The binder covered a surface of the IrrE N-terminal-like domain-containing protein from Carnobacteriaceae that is built from β-strands and their connecting loops. Aliphatic and aromatic side chains lie there among charged and polar ones. The binder itself was a 65-residue minibinder with four strands.

Target sequence: MVTNNNVKNNVIPFLIAKEKGIEVLYVSFGKTPLGETVYFKDETLILLNDSLANKNKRYFVMAHELYHALEHLEMSAYYTNQRHGKGKYEREANLFAGHLMIKLYQDVFGFLPESVQVLKDSYGVPIDLKDDLISSTRRVNKQ

Starting binder sequence: MKIIIRFSRDEDGLLTVLVVADADDPEDKRVYDEILEEAKKYADYQVIELDSGILILQIREKEEQ

The predicted pose of the binder on its target:
Amino acid sequence: MVTNNNVKNNVIPFLIAKEKGIEVLYVSFGKTPLGETVYFKDETLILLNDSLANKNKRYFVMAHELYHALEHLEMSAYYTNQRHGKGKYEREANLFAGHLMIKLYQDVFGFLPESVQVLKDSYGVPIDLKDDLISSTRRVNKQ
Amino acid sequence: MKIIIRFSRDEDGLLTVLVVADADDPEDKRVYDEILEEAKKYADYQVIELDSGILILQIREKEEQ
């Protein structure tokens, strides 16, 4: 769910997490997973693989985990501790993250990205989201 | 009652374990301490304690030499 308080400085997923009181930590996972959202006591934690430090891909991974964290904050405790299989919730997290990265790109550069490849290079958006995000990128120039 | 123990494998097949525990819950603390003492003997590990009383332990199986 999109909030009405959409301030440009709040399209950076790390800053959104800080504003929402979500703890973000880099931890040693080995090579996988790249990120994990954990719900514990009254806290929501996002754990990022420390291999992501200084990599552009940290933005997409953080945005993906942020989706899970924000959905937890807005849904009942019924979703707490439930296993979400790959599929619907992971696809929704990817779409959220992809669109947030488009907004971030637009805030930084002042125009929509020309392709998903640009988002991959800037923020680590997977290319396989191309068909899902193409309507939110700049239109191809007329002839 | 709420301790979380999650495991995964990296691309080399090495086990990783994430433990999230409530330091203020004696049962969580006991289990956490047991896992930590085992990790100290045989694994690489990282401990993070949050001001809220959440203990986080990340364990990675050592790669064979």

All structures and binding effects described here are computational estimates, and it would take experiments to confirm them. Each variant was compared with its parent, meaning the best design up to that point. The starting design could not be placed reliably on the target, so it offered no dependable contacts for comparison.

## Variant 1: I4L and Q46N

Combining I4L in the binder's first strand with Q46N in its third had essentially no predicted effect. Both edits were conservative: one moved the branch point of an aliphatic side chain, and the other shortened an amide by one carbon. The binder still had no well-defined position on the target, and the starting design remained the parent.

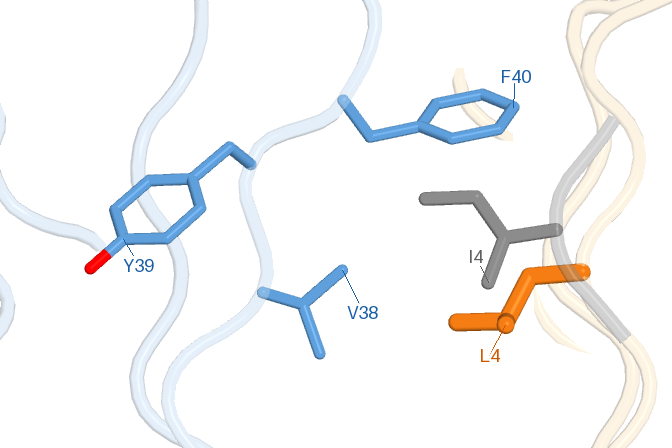
The I4L edit, with the old side chain in gray, the new one in orange, and target residues Val38, Tyr39 and Phe40 in blue. Here and below, any dashes link polar atoms that lie close in one sampled model; the discussion ignores those that don't recur across predictions.

## Variant 2: I3L and R60W

With I3L in the N-terminal loop and R60W in the fourth strand, the modelled interface was about as good as before. Binder Leu3 only grazed target Phe40, while Trp60 lay against target Ser28 and hydrogen-bonded to it. These contacts brought no clear overall advantage, and neither edit was kept.

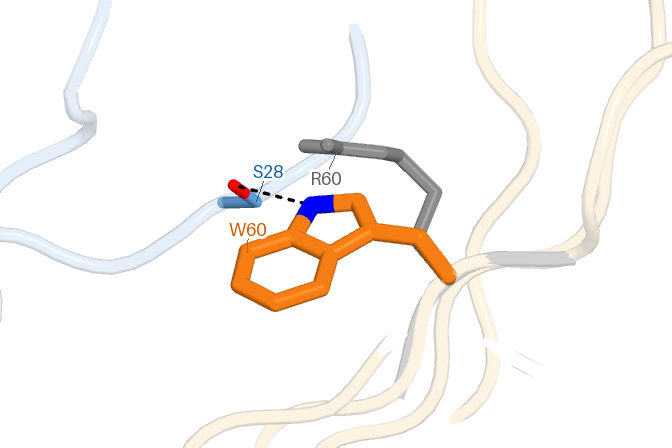
R60W beside target Ser28, with the parent superimposed on the variant's pose.

## Variant 3: A21M

A21M, in the second strand, was computed to be unfavorable and was dropped. It replaced a methyl group with a long, flexible side chain. Neither parent nor variant docked convincingly, so no target contact could account for the loss.

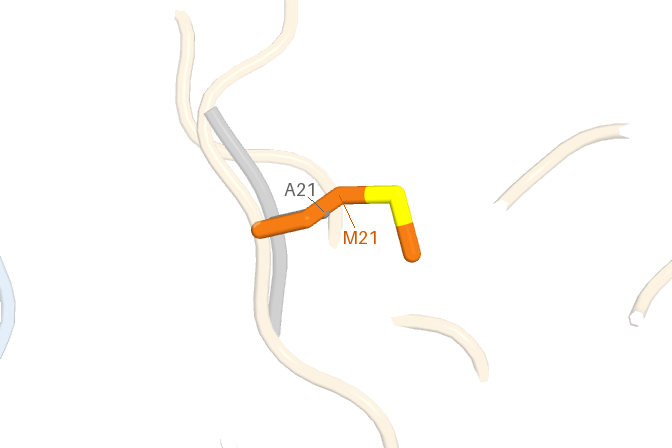
A21M, with the parent superimposed on the variant's pose and no target residue near enough to draw.

## Variant 4: I56W

The fourth-strand edit I56W gave a poorer predicted binder. Isoleucine is β-branched and well suited to strands, and a bulky indole may have fitted the binder's own sheet less comfortably. With the binding geometry unresolved, that remained a guess. Ile56 stayed.

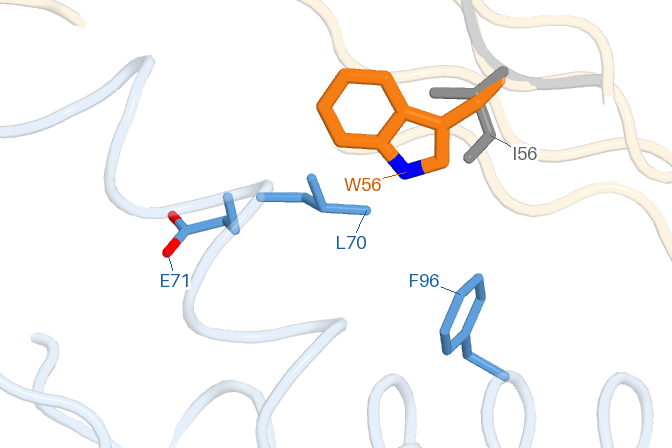
I56W with target Leu70, Glu71 and Phe96, the parent overlaid on the variant's pose.

## Variant 5: I54K

For I54K, also in the fourth strand, the predicted effect was negative, and the parent was retained. The edit put a flexible, charged side chain in place of a compact hydrophobic one. The position may favor nonpolar packing, although the complex was too uncertain to show a specific interaction being lost.

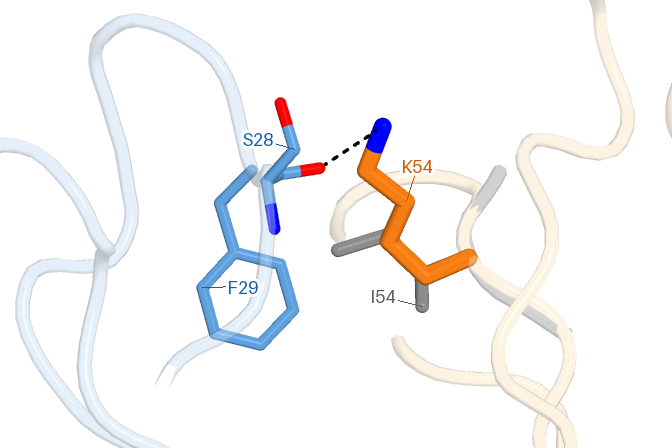
I54K with target Ser28 and Phe29, the parent overlaid on the variant's pose.

## Variant 6: R6N

R6N, in the first strand, was computed to be roughly neutral and was not carried forward. The short, uncharged Asn6 made only marginal contact with target Glu36. Because the parent had no settled interface to lose, this comparison said little about what arginine could contribute in a well-seated binder.

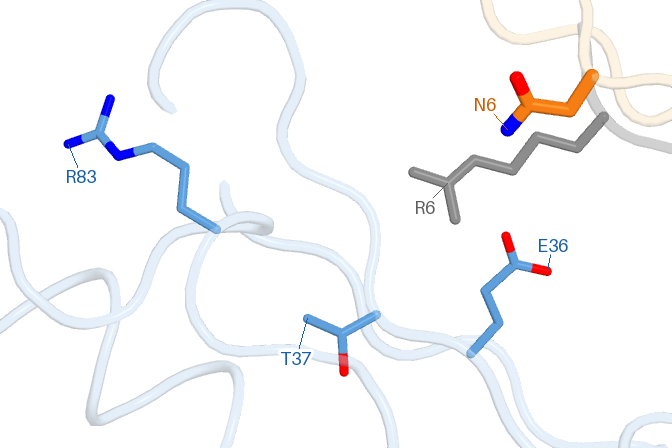
R6N shown with target Glu36, Thr37 and Arg83.

## Variant 7: A21F

Placing an aromatic ring in the second strand with A21F produced a poorer predicted binder. Again there was no trustworthy docking to interpret. Since methionine and phenylalanine both fared worse than alanine, binder position 21 may simply have had little room, and it stayed alanine.

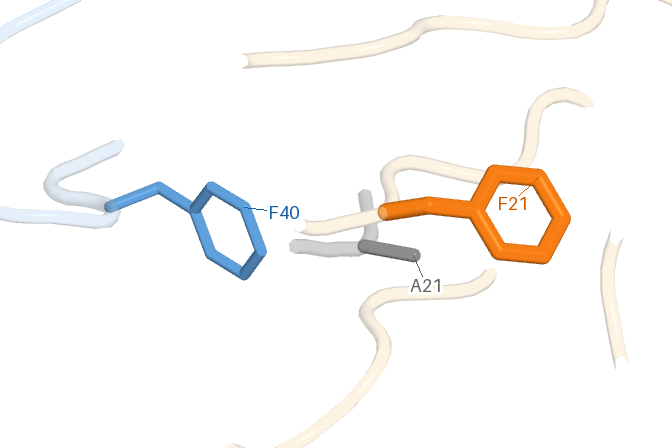
A21F shown with target Phe40.

## Variant 8: K2N

The modelled interface improved with K2N, in the N-terminal loop. The binder now had a defined position, with its Asn2 resting against target Phe40. A short, neutral amide may have suited this spot better than lysine, given that the next target residue, Lys41, is also positively charged. The old contacts were unknown, so relief of repulsion was only one possible reading. This variant became the parent.

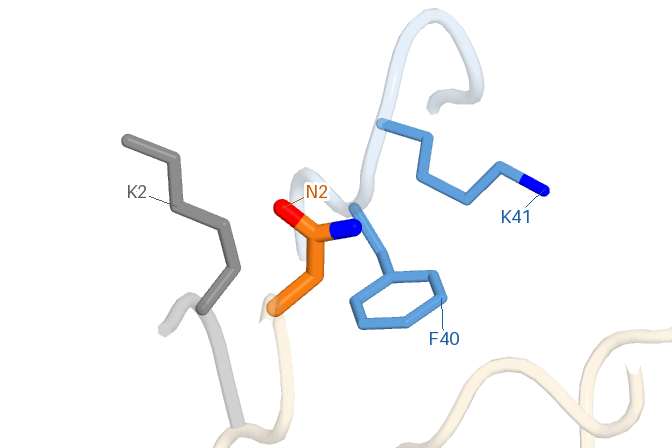
K2N shown with target Phe40 and Lys41.

## Variant 9: L18F

L18F, in the second strand, was computed to be strongly unfavorable. In the parent, binder Leu18 packed against target Leu47; with phenylalanine, the binder no longer had a reliable placement at all. Both side chains are hydrophobic, which suggested a problem of size and shape, with a rigid ring unable to fit where leucine had. Leu18 was retained.

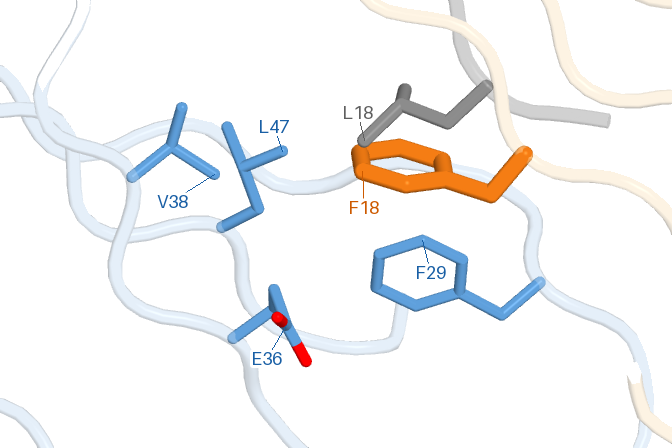
L18F among target Phe29, Glu36, Val38 and Leu47.

## Variant 10: D51E and Q58A

Together, the loop edit D51E and the fourth-strand edit Q58A made a far better predicted binder. Binder position 51 had no persistent contact with the target as either aspartate or glutamate. Gln58 had leaned on target Val27 and Phe29, whereas the smaller Ala58 only brushed Val27 and Ser28.

The gains appeared elsewhere. Binder Arg6 acquired a hydrogen bond to the backbone of target Thr37, Leu18 reached target Phe29, and Val20 met target Val38, while binder Glu11 lost its contacts with target Lys31 and Thr32. Trimming residue 58 may have let the sheet settle onto the hydrophobic patch, but neither edit was tested alone, so the credit belonged to the pair. Both joined K2N in the new parent.

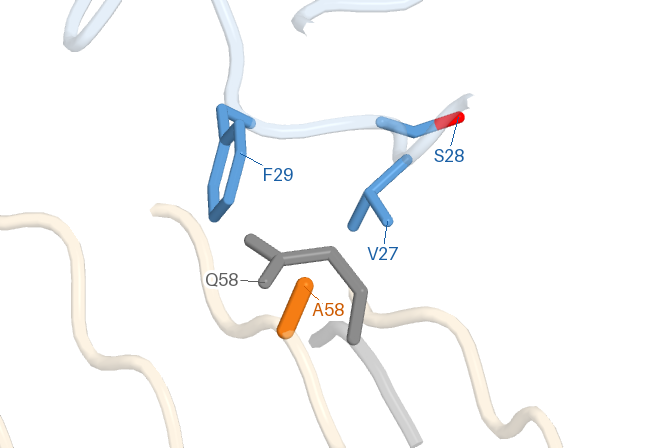
Q58A shown with target Val27, Ser28 and Phe29.

## Variant 11: V20F

The modelled interface deteriorated sharply with V20F, in the second strand. Binder Val20 had sat against target Val38 and Phe40, and Phe20 kept both while extending to Leu45 and Leu47. Other contacts appeared too: binder Arg6 touched target Val38, and binder Asp10 and Gln46 hydrogen-bonded to the target backbone at Lys31 and Tyr26, respectively.

In exchange, Arg6 lost its hydrogen bond to target Thr37, Leu18 left target Leu47, and Asp22 came away from target Phe40. The ring seemed to have gained its reach by displacing well-placed neighbors, and the edit was discarded.

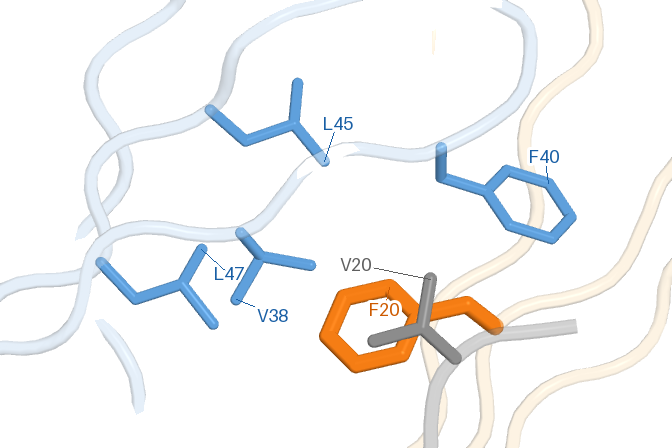
V20F among target Val38, Phe40, Leu45 and Leu47.

## Variant 12: I3L and R6Y

The predicted effect of I3L in the N-terminal loop with R6Y in the first strand was strongly negative. Binder residue 3 hardly reached target Phe40 in either form. Arg6, however, had made a salt bridge with target Glu36 and a hydrogen bond to the Thr37 backbone, and Tyr6 replaced these with packing against target Val38. Losing those polar interactions was the likelier cause, though the edits were not separated. Neither was kept.

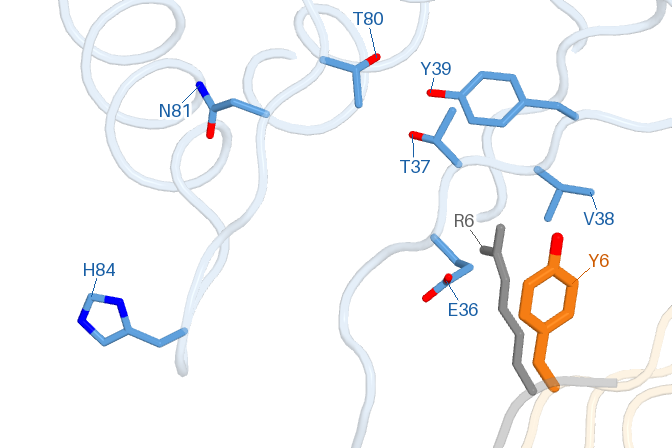
R6Y shown with target Glu36, Thr37, Val38, Tyr39, Thr80, Asn81 and His84.

## Variant 13: R60W

On its own in this parent, R60W was computed to be unfavorable. Both side chains lay along the target loop at Ser28, Phe29 and Gly30, but only Arg60 hydrogen-bonded to the Ser28 backbone. A new hydrogen bond from binder Gln46 to target Ser28, and packing of binder Ala58 against target Phe29, apparently did not compensate. The same edit had been tolerated alongside I3L in variant 2, perhaps because that parent had no established interface to disturb. Arg60 stayed.

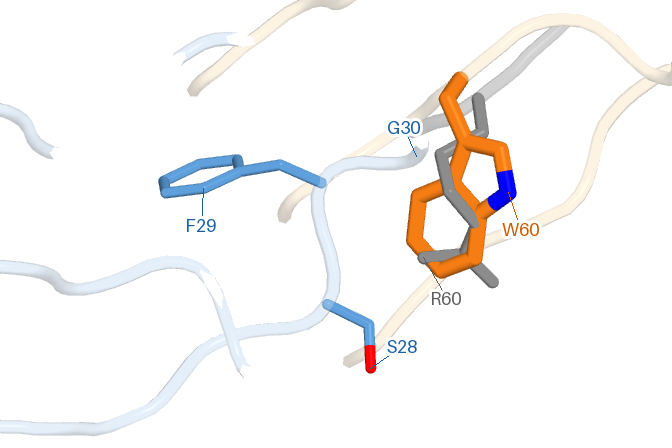
R60W alongside target Ser28, Phe29 and Gly30.

## Variant 14: S8F

S8F, in the first strand, had a positive predicted effect. Binder Ser8 had scarcely reached target Pro33, whereas Phe8 packed against both Pro33 and Glu36. A proline ring and the methylene groups of glutamate offer nonpolar surface to an aromatic side chain, and here the added bulk probably filled space that serine had left open. The edit was carried into the new parent.

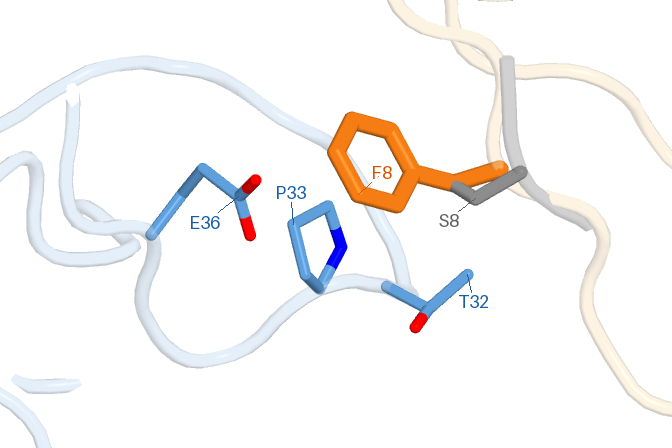
S8F shown with target Thr32, Pro33 and Glu36.

## Variant 15: Q46E

The third-strand edit Q46E left predicted binding about where it was. Like glutamine, binder Glu46 contacted target Ser28 and hydrogen-bonded to its backbone, and it added a hydrogen bond to the serine itself. The cost of partly desolvating a carboxylate may have offset that gain. The parent kept Gln46.

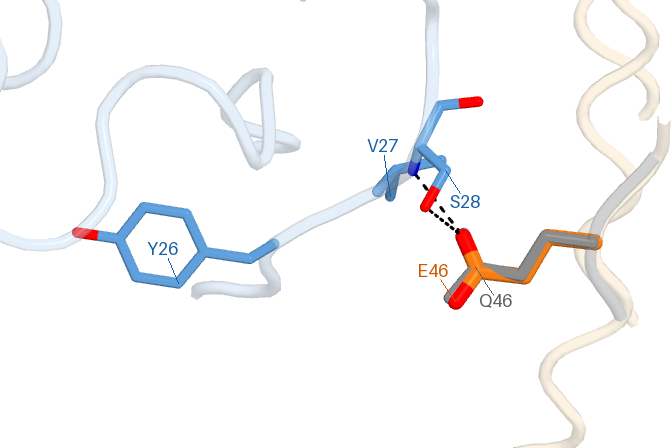
Q46E shown with target Tyr26, Val27 and Ser28.

## Variant 16: R6M and D22I

R6M in the first strand and D22I in the second yielded a much poorer predicted binder. In the parent, Arg6 paired with target Glu36 and hydrogen-bonded to the Thr37 backbone, while Asp22 lay against target Phe40 and Lys41 and formed a salt bridge with the lysine. The hydrophobic replacements could supply neither charge pair, and the binder lost its defined position. Those pairs may have helped to hold it in register, although their separate contributions were unresolved. Both edits were rejected.

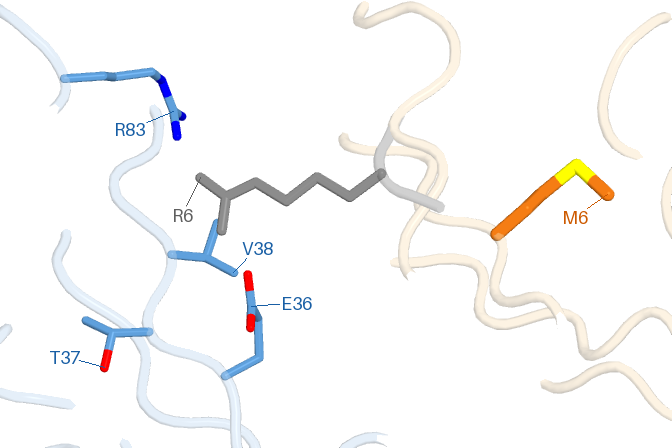
R6M with target Glu36, Thr37, Val38 and Arg83, the variant superimposed on the parent's pose.

## The best design and what the target favored

The best design was variant 14, carrying K2N, S8F, D51E and Q58A. It was a far better predicted binder than the starting design, and its interface was modelled with confidence.

Final binder sequence: MNIIIRFFRDEDGLLTVLVVADADDPEDKRVYDEILEEAKKYADYQVIELESGILILAIREKEEQ

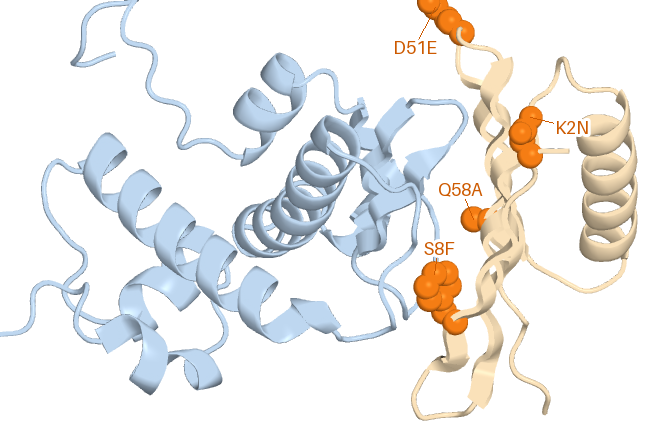
The whole final complex, with the target in pale blue, the binder in pale orange, and side chains that differ from the start as orange spheres.

The predictions favored modestly sized aliphatic side chains at the center of the interface: binder Leu18 against target Phe29 and Leu47, and Val20 against target Val38 and Phe40. Ala58, which arrived together with Glu51, also rested on target Phe29 in the final model. Around them, binder Ile4, Ile54 and the neutral Asn2 gathered on target Phe40, and Leu50 covered target Leu25. An aromatic ring helped at binder position 8, where it could reach target Pro33 and Glu36.

Around this core, the predictions favored matched charges and hydrogen bonds to the target backbone. Binder Arg6, Asp12 and Asp22 paired with target Glu36, Lys31 and Lys41, respectively. Backbone hydrogen bonds ran from Arg6 to target Thr37, from Thr16 to target Phe29 and Thr32, and from Gln46 and Arg60 to target Ser28, though positions 12 and 16 were never varied.

The computed results argued against phenylalanine at binder positions 18 and 20, tryptophan at 60 in a seated binder, and combinations of edits that removed the salt bridges at 6 and 22. With less structural support, they also disfavored bulk at 21 and 56 and lysine at 54. Overall, this surface was predicted to prefer a compact hydrophobic center with its polar border intact, and extra bulk only where there was room for it.